Designing an antibody against an anti-sigma-B factor antagonist

The target is an anti-sigma-B factor antagonist from Planctomycetota, possibly one domain of the full protein. Its site spans loops, neighboring helices and a little of one strand, and is rich in aspartate.

Target sequence: MLPSGMEIDINTGVATCKIDLPEVTHLEMQEMVDECMSLMRNDNIRNFVFDLEAVEFLASSCIGALVSFLQDIEHVKGKIAIANCKDNVSFLFKVTRLDSVFAIYDDVDDAIASF

Starting antibody Fv: VH: QVQLQESGAELVRPGASVKLSCKASGYTSTRVIMNWVKQRPGQGLEWIGNIDLEDGKTNYNQKFKDKATLTVDKSSNTAYIQLSSPTSEDSAVYYCTRSKRRLTYWGQGTTLTVSA VL: DIQLTQSPALMSASPGEKVTMTCSASSSVKRMYWYQQKPRSSPKPWIYLASNLASGVPARFSGSGSGTSYSLTISSMEAEDAATYYCQQKSYRPYTFGGGTKLELK

Co-folded model of the target and the binder:
Amino acid sequence: MLPSGMEIDINTGVATCKIDLPEVTHLEMQEMVDECMSLMRNDNIRNFVFDLEAVEFLASSCIGALVSFLQDIEHVKGKIAIANCKDNVSFLFKVTRLDSVFAIYDDVDDAIASF
Amino acid sequence: QVQLQESGAELVRPGASVKLSCKASGYTSTRVIMNWVKQRPGQGLEWIGNIDLEDGKTNYNQKFKDKATLTVDKSSNTAYIQLSSPTSEDSAVYYCTRSKRRLTYWGQGTTLTVSA
Amino acid sequence: DIQLTQSPALMSASPGEKVTMTCSASSSVKRMYWYQQKPRSSPKPWIYLASNLASGVPARFSGSGSGTSYSLTISSMEAEDAATYYCQQKSYRPYTFGGGTKLELK
């Protein structure tokens, strides 16, 4: 059972993190980032894929936590990819220009393959 | 809705380079990875390679590294496969494919015939 | 390269029969896909990630397996199910396909 509403599968050094919450705000995002940071520190995981298939709403307040996490992962030479976004979540990344900051894929398999 | 439109059938002489195209539908803020697959009559499917339509990064099946060159025109969202020095073994249907939300979408296929 | 061996290469089934075909991998994989192809048509997504049916696939189809052994099952054969079925793994490049199982209506 995952305390953050996130299902994690680790394969060949890549953590695929499926966010199993329909609505994600700053609080939920920070809890998920904290769990990913624990994987980085304790299990030496450097590469993360966020699978947003189940996410219906991603609040703009989440953006700071995501960007901060990206900066932390980049300091350890890791990478973050985002995948399976529904149209309204994709639109949020577009209007905030985060589609130029994060590698965002239509499909989680493509995101995993990018590592 | 995902749509992939491939170029029309080609008949070429042996040795004459040929370039096939696959246009992905619509504007998107996401990265599209386009795959190419070969199918000869009575022979199964072979993955040729793929290309990221955003930055042109390629991965090739080693079997096809010296035969196929994958390129992209980002402004038209179009992927290309160029076949060098075609022989009769290159006569096949060529598919482009991409994935979205765990489903794989296939173009209609382009038949290439290399004349004897 | 991961080699996928599909068995049988050719099979027949009467309406109502249970059909099972297999896809064996030369080493362990996690991302297995199945496609249905009818003559003069592109392959269609059929089963993704071993066990999930693509949109519009009848519930009589199921997929199972893990590691090196995967299967596609039709609980009760229908005439429209006659086709060639291919498996593909996407765990390791090159993303290889099986040789196909041709299913014919008896």
């Amino acid at each position: 059972m995952l305390p953050s509403g996130m299902e994690i599968d680790i394969n060949t050094g890549v953590a695929t993190c499926k966010i199993d919450l329909p609505e994600v705000t700053h609080l939920e995002m920070q809890e998920m980032v904290d769990e990913c940071m624990s994987l980085m520190r304790n299990d030496n995981i450097r590469n993360f894929v966020f699978d947003l298939e189940a996410v219906e709403f991603l609040a703009s307040s989440c953006i700071g936590a995501l960007v901060s996490f990206l900066q932390d992962i980049e300091h350890v030479k890791g990478k973050i990819a985002i995948a399976n976004c529904k149209d309204n979540v994709s639109f949020l990344f577009k209007v905030t220009r985060l589609d130029s900051v994060f590698a965002i894929y239509d499909d989680v398999d493509d995101a995993i393959a990018s590592f | 809705q995902v749509q992939l439109q491939e170029s029309g059938a080609e008949l070429v002489r042996p040795g004459a380079s040929v370039k096939l195209s696959c246009k992905a539908s619509g504007y998107t803020s996401t990265r599209v990875i386009m795959n190419w697959v070969k199918q000869r009559p009575g022979q199964g499917l072979e993955w040729i390679g793929n290309i990221d339509l955003e930055d042109g990064k390629t991965n090739y099946n080693q079997k096809f590294k010296d035969k196929a060159t994958l390129t992209v025109d980002k402004s038209s969202n179009t992927a290309y496969i160029q076949l060098s020095s075609p022989t009769s073994e290159d006569s096949a249907v060529y598919y482009c494919t991409r994935s979205k939300r765990r489903l794989t979408y296939w173009g209609q296929g382009t038949t290439l015939t290399v004349s004897a | 390269d991961i080699q996928l061996t599909q068995s049988p290469a050719l099979m027949s089934a009467s309406p109502g029969e249970k059909v099972t075909m297999t896809c064996s991998a030369s080493s362990s994989v996690k991302r297995m896909y199945w496609y249905q192809q009818k003559p003069r048509s592109s392959p269609k997504p059929w089963i993704y990630l071993a066990s999930n049916l693509a949109s519009g696939v009848p519930a009589r189809f199921s997929g199972s397996g893990s590691g090196t052994s995967y299967s596609l099952t039709i609980s009760s054969m229908e005439a429209e199910d006659a086709a060639t079925y291919y498996c593909q793994q996407k765990s390791y490049r090159p993303y290889t396909f099986g040789g196909g199982t041709k299913l014919e209506l008896k």

All structures here are computer models, so the outcomes drawn from them are predictions rather than measurements. Numbering is sequential along each chain. Antibody residues are marked heavy or light, and all others belong to the target. Each variant is built on and compared with the best so far, called the working design.

1. Problem: Heavy Ser29 touches Asp99, heavy Ile33 rests against Tyr105 and Asp110, and light Arg93 hydrogen-bonds to Ala113's backbone. What do heavy S29T/I33P and light R93Q do? Solution: Predicted affinity decreases sharply, and no reliable pose emerges. Proline may distort the first heavy loop, though any of the edits could contribute.

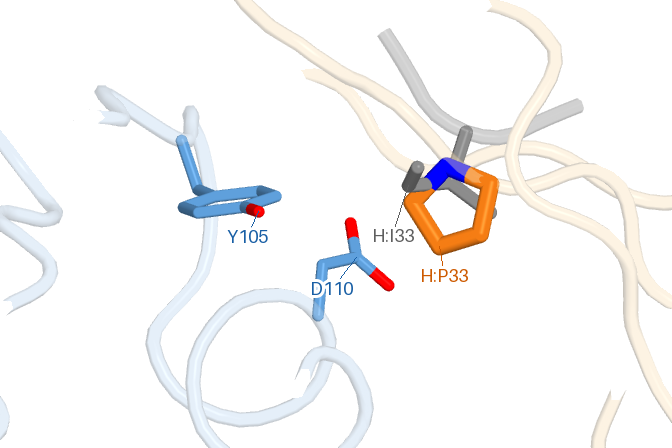
Heavy I33P near Tyr105 and Asp110, with the old side chain gray, the new one orange and target residues blue. In every panel, a dashed line is a polar contact in that particular model; the text goes by what most predictions agree on, which may be fewer bonds.

2. Problem: Light Lys30 pairs with Asp9 and touches Asn11, while light Arg93 bonds to Ala113. How does light K30S/R93K fare? Solution: It is predicted to be harmless, but is not kept. The serine loses contact and the lysine only grazes Ala113, suggesting that both original bonds are dispensable.

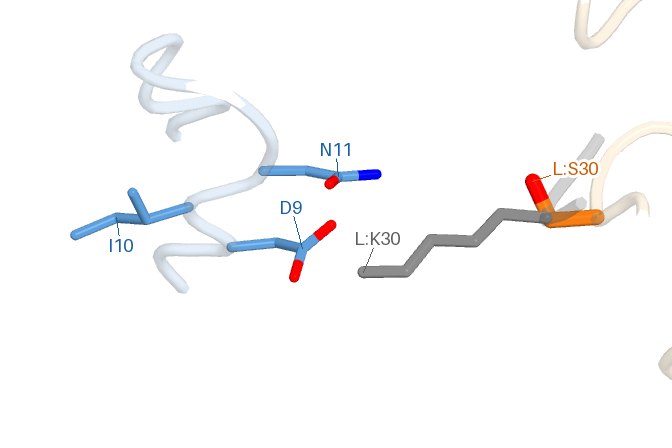
Light K30S beside Asp9, Ile10 and Asn11.

3. Problem: Heavy Ile33 meets Tyr105 and Asp110, and heavy Ser99 meets Asp107. What about heavy I33D/S99Y? Solution: The variant scores far below the working design and cannot be placed reliably. Aspartate may repel Asp110, and tyrosine may crowd Asp107.

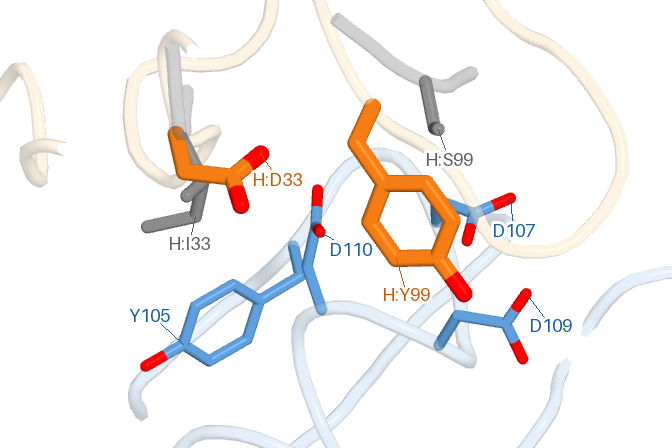
Heavy I33D/S99Y overlaid on the earlier pose, near Tyr105, Asp107 and Asp110.

4. Problem: Heavy Thr30 touches Ile104 and Tyr105 and hydrogen-bonds to Asp106, while heavy Ser99 adjoins Asp107. What follows from heavy T30A/S99A? Solution: Predicted affinity holds about level, and the working design stays. The alanines still touch Tyr105 and Asp107 respectively, so neither hydroxyl seems essential.

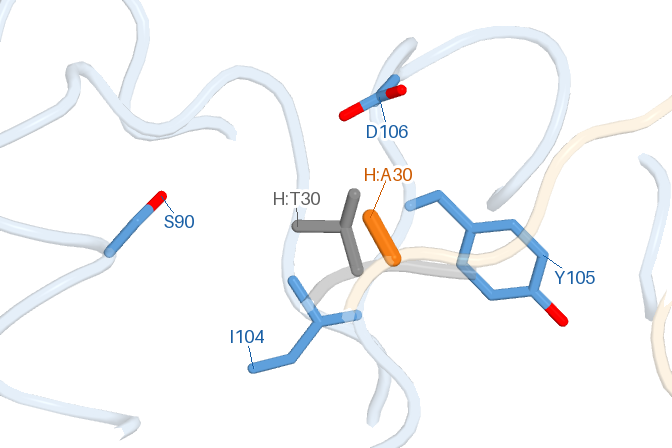
Heavy T30A beside Ile104, Tyr105 and Asp106.

5. Problem: Heavy Ser29 contacts Asp99, heavy Ile33 contacts Tyr105 and Asp110, and heavy Arg102 pairs with Glu53. How does heavy S29M/I33L/R102M compare? Solution: It is expected to be a weaker binder. Heavy Met29 reaches Ser90 and Lys94, and leucine preserves the old packing. Losing the Glu53 pairing and light Tyr33's bond to Asp109 may outweigh the gains.

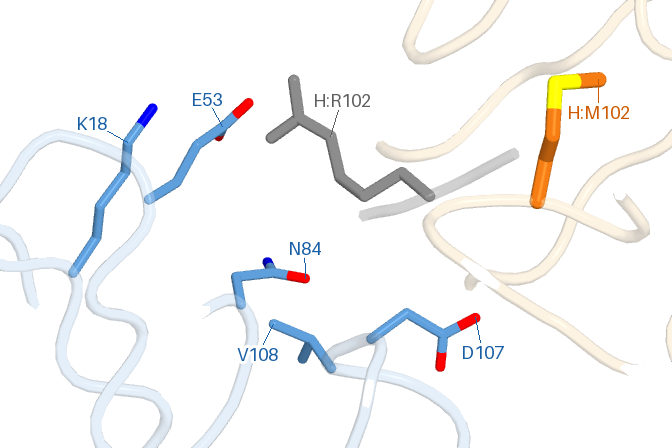
Heavy R102M near Lys18, Glu53 and Asp107.

6. Problem: Heavy Arg31 bonds backbone to backbone with Ile104, and heavy Arg102 engages Glu53 and Asp107. What happens with heavy R31P/R102S? Solution: The pair is predicted to be very harmful, leaving no dependable pose. Proline lacks an amide hydrogen and constrains the chain, which may disrupt the backbone pairing.

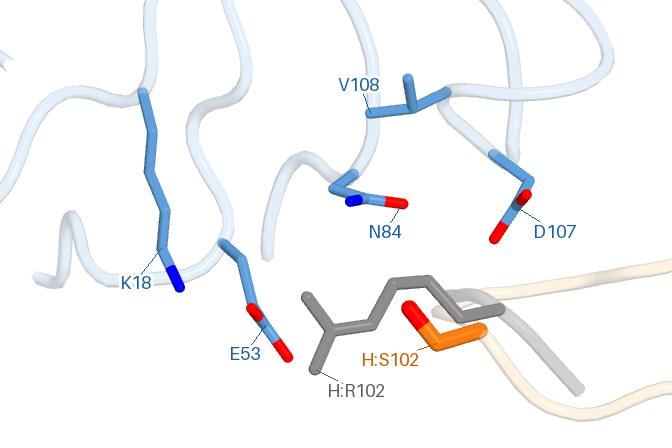
Heavy R102S near Glu53, Asp107 and Val108.

7. Problem: Heavy Ser29 touches Asp99, while heavy Glu54 has no consistent partner. What does heavy S29F/E54F bring? Solution: It is predicted to boost binding and becomes the working design. Heavy Phe29 lies across Ser90, Lys94 and Asp99, and heavy Arg31 adds a backbone bond to Asp106. Broader packing may help, as may shedding a negative charge, although heavy Phe54 makes no lasting contact.

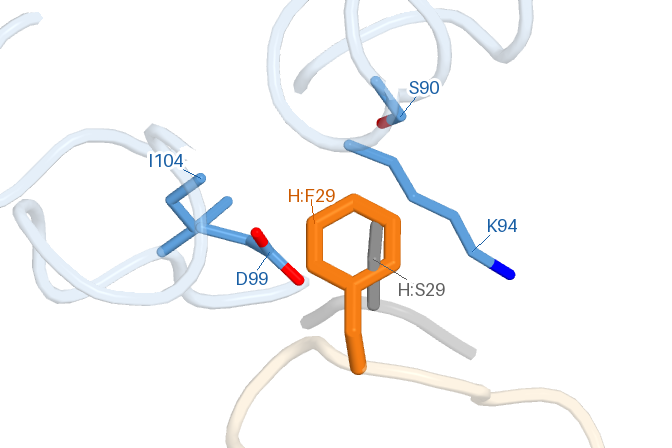
Heavy S29F among Ser90, Lys94 and Asp99.

8. Problem: Heavy Arg31 runs along Ala103 through Asp106, and light Lys30 pairs with Asp9. What do heavy R31M and light K30R change? Solution: Predicted affinity decreases steeply, and the pose becomes uncertain. Since light position 30 tolerates serine, losing heavy Arg31 is the likelier cause.

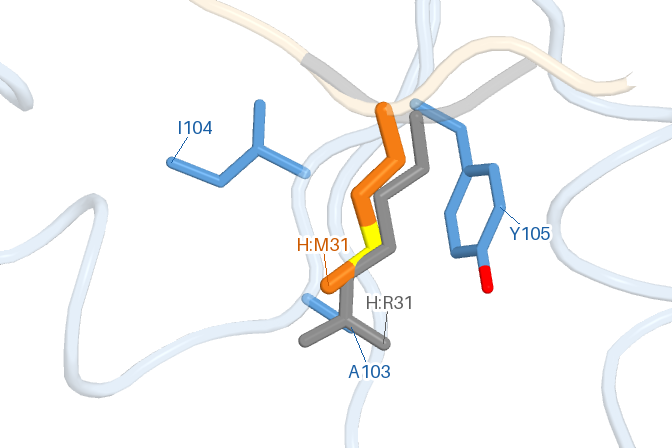
Heavy R31M beside Ala103, Ile104 and Tyr105.

9. Problem: Heavy Lys100 touches Asp106, heavy Arg102 pairs with Asp51 and Glu53, and light Arg93 grazes Ala113. How do heavy K100G/R102Y and light R93Y fare? Solution: A much weaker binder is expected, with no settled pose. Removing so much positive charge may reduce attraction to this acidic site.

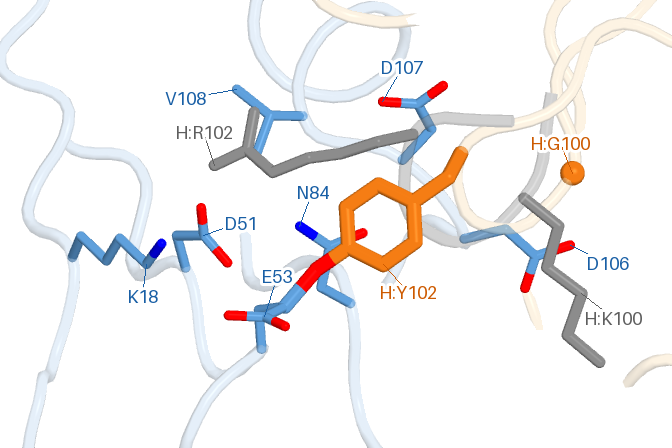
Heavy K100G/R102Y near Asp51, Glu53 and Asp106.

10. Problem: Heavy Ser99 sits against Asp107, and light Tyr48, in the framework, brushes Glu53. What about heavy S99R with light Y48F? Solution: The variant scores far below the working design. The arginine forms salt bridges with Asp107 and Asp109, and the phenylalanine gives up only a marginal contact. These contacts do not explain the drop.

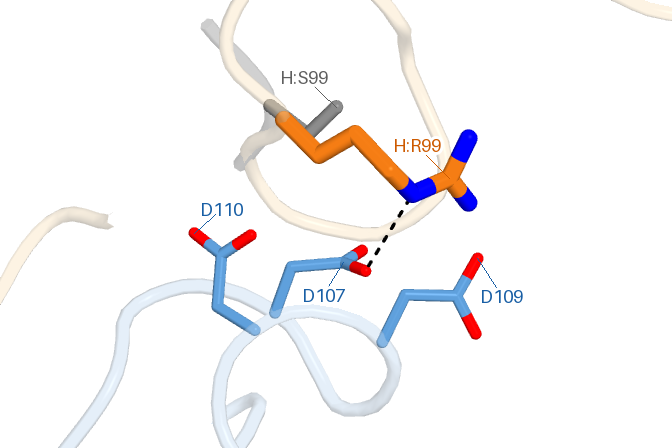
Heavy S99R beside Asp107, Asp109 and Asp110.

11. Problem: Heavy Arg31 pairs with the backbones of Ile104 and Asp106, heavy Ser99 touches Asp107, and heavy Lys100 touches Asp106. What does heavy R31G/S99N/K100S do? Solution: It is predicted to diminish binding greatly. Asparagine bonds to Asp110 and serine to Asp106, but flexible glycine loses the backbone pairing, which probably matters more.

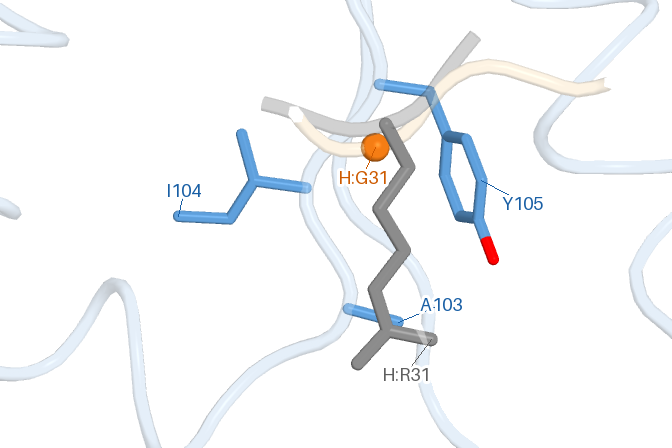
Heavy R31G beside Ala103, Ile104 and Tyr105.

12. Problem: Heavy Ile33 contacts Tyr105 and Asp110, while heavy Arg102 pairs with Asp51 and Glu53 close to Lys18. How does heavy I33V/R102G compare? Solution: Predicted affinity increases, and both edits carry forward. Valine retains the packing, and glycine keeps only a backbone bond to Asp107. Relief from repulsion by Lys18 may offset the lost salt bridges.

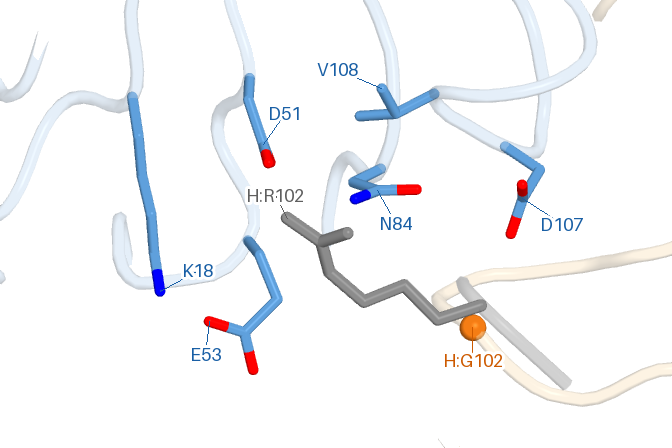
Heavy R102G near Lys18, Asp51, Glu53 and Asp107.

13. Problem: Light Tyr92 touches Asn11, and light Tyr95 has no regular partner. What follows from light Y92G/Y95R? Solution: The variant scores above the working design and replaces it. Glycine leaves Asn11, while arginine bonds to Asp109's backbone and forms a salt bridge with Asp110. Heavy Lys100 also pairs with Asp87, so better charge matching is a plausible reason.

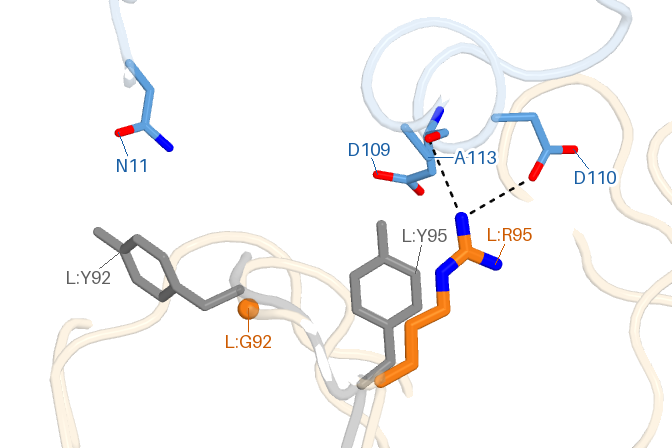
Light Y92G/Y95R near Asn11, Asp109 and Asp110.

14. Problem: Heavy Val32 grazes Asp106, heavy Arg98 forms a salt bridge with it, and light Tyr33 bonds to Asp109. What do heavy V32S/R98S and light Y33N bring? Solution: Together they are predicted to be helpful and are kept. Heavy Ser32 hydrogen-bonds to Asp106, the other edited residues disengage, and light Lys90 gains a salt bridge to Asp107. A small polar partner may suit Asp106 here.

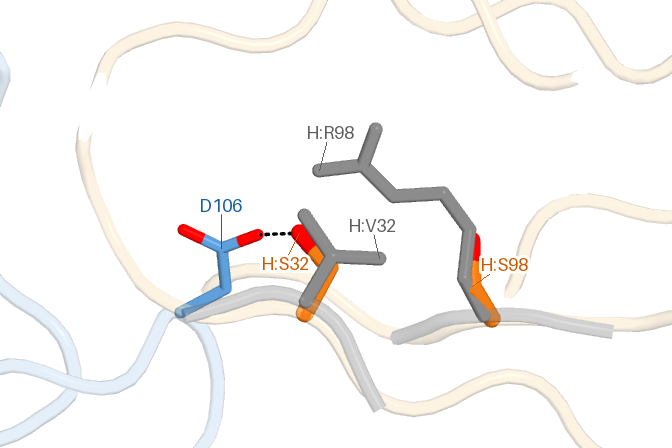
Heavy V32S/R98S around Asp106.

15. Problem: Heavy Arg31 lines Ala103 through Asp106, while heavy Arg101 bonds to the backbones of Glu53, Asn84 and Asp106. What happens with heavy R31H/R101W? Solution: Predicted affinity decreases sharply. Histidine preserves the old contacts, but tryptophan merely rests against Lys86. That points to the lost hydrogen bonds of heavy Arg101 as the likely cost.

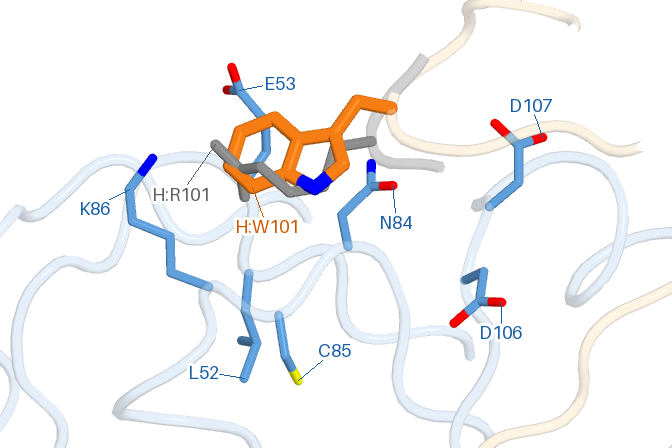
Heavy R101W near Glu53, Asn84, Lys86 and Asp106.

16. Problem: Heavy Thr30 bonds to Asp106, heavy Asp52 brushes Tyr105, and heavy Ser99 adjoins Asp107. How does heavy T30I/D52N/S99D fare? Solution: It is expected to be a far weaker binder. Isoleucine loses contact, asparagine changes little, and the new aspartate sits near Asp107 and Asp110, where repulsion is likely.

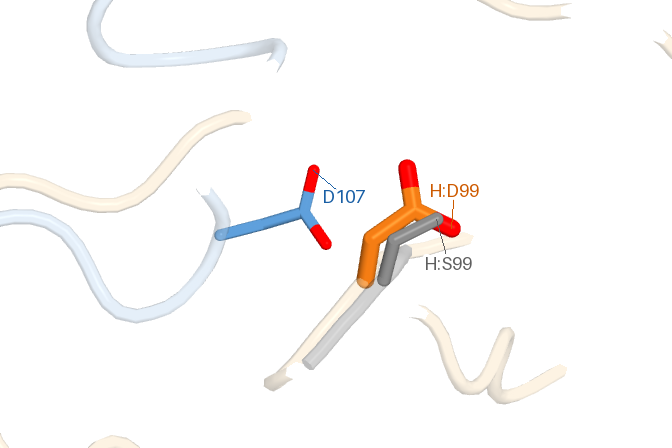
Heavy S99D beside Asp107.

17. Problem: Heavy Asp52 grazes Tyr105, and heavy Gly102 bonds through its backbone to Asp107. What about heavy D52N/G102R? Solution: The pair is predicted to be harmful. Asparagine bonds to Tyr105 and arginine regains Asp51 and Glu53, but heavy Lys57 loses its bond to Ser114. Renewed repulsion from Lys18 may also contribute.

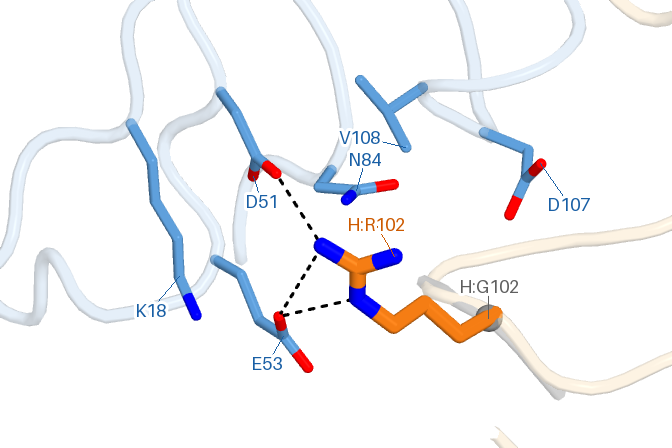
Heavy G102R near Lys18, Asp51 and Glu53.

18. Problem: Heavy Phe29 covers Ser90, Phe91, Lys94 and Asp99, and heavy Arg31 lines Ala103 through Asp106. What does heavy F29Y/R31S do? Solution: It scores below the working design. Tyrosine loses Asp99, while serine keeps the backbone bonds but no longer packs against Ala103 or Ile104. Reduced packing may account for the decline.

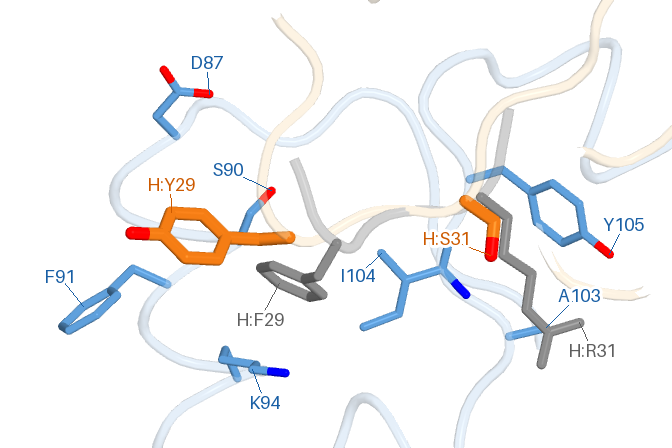
Heavy F29Y/R31S near Phe91, Lys94, Ile104 and Tyr105.

The best design is variant 14, which is expected to be a far stronger binder than the start and has a confidently modeled interface. It carries heavy S29F/V32S/I33V/E54F/R98S/R102G and light Y33N/Y92G/Y95R.

Final sequence: VH: QVQLQESGAELVRPGASVKLSCKASGYTFTRSVMNWVKQRPGQGLEWIGNIDLFDGKTNYNQKFKDKATLTVDKSSNTAYIQLSSPTSEDSAVYYCTSSKRGLTYWGQGTTLTVSA VL: DIQLTQSPALMSASPGEKVTMTCSASSSVKRMNWYQQKPRSSPKPWIYLASNLASGVPARFSGSGSGTSYSLTISSMEAEDAATYYCQQKSGRPRTFGGGTKLELK

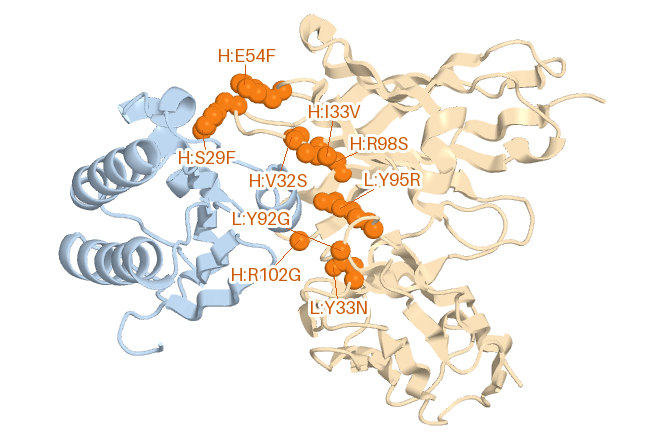
The final complex, with the target pale blue, the antibody pale orange and side chains that differ from the start as orange spheres.

The predictions favor a binder that grips the target from Ala103 to Asp110, although edits always come in groups, so individual roles are inferred. Arginine is favored at heavy 31 and heavy 101, where backbone pairing combines with the reach of a long side chain. Phenylalanine suits heavy 29, against the helical surface around Ser90 and Lys94. Positive partners for the target's aspartates fit at light 31, 90 and 95 and at heavy 100.

Between these anchors, the predictions favor compact residues: serine at heavy 32, valine at heavy 33, serine or alanine at heavy 99, and glycine at heavy 102. They argue against proline at heavy 31 or 33, acidic side chains facing Asp107 and Asp110, and bulk at heavy 99. Extra salt bridges alone do not ensure better predicted binding, since variants that introduce arginine at heavy 99 or 102 form them and still score lower.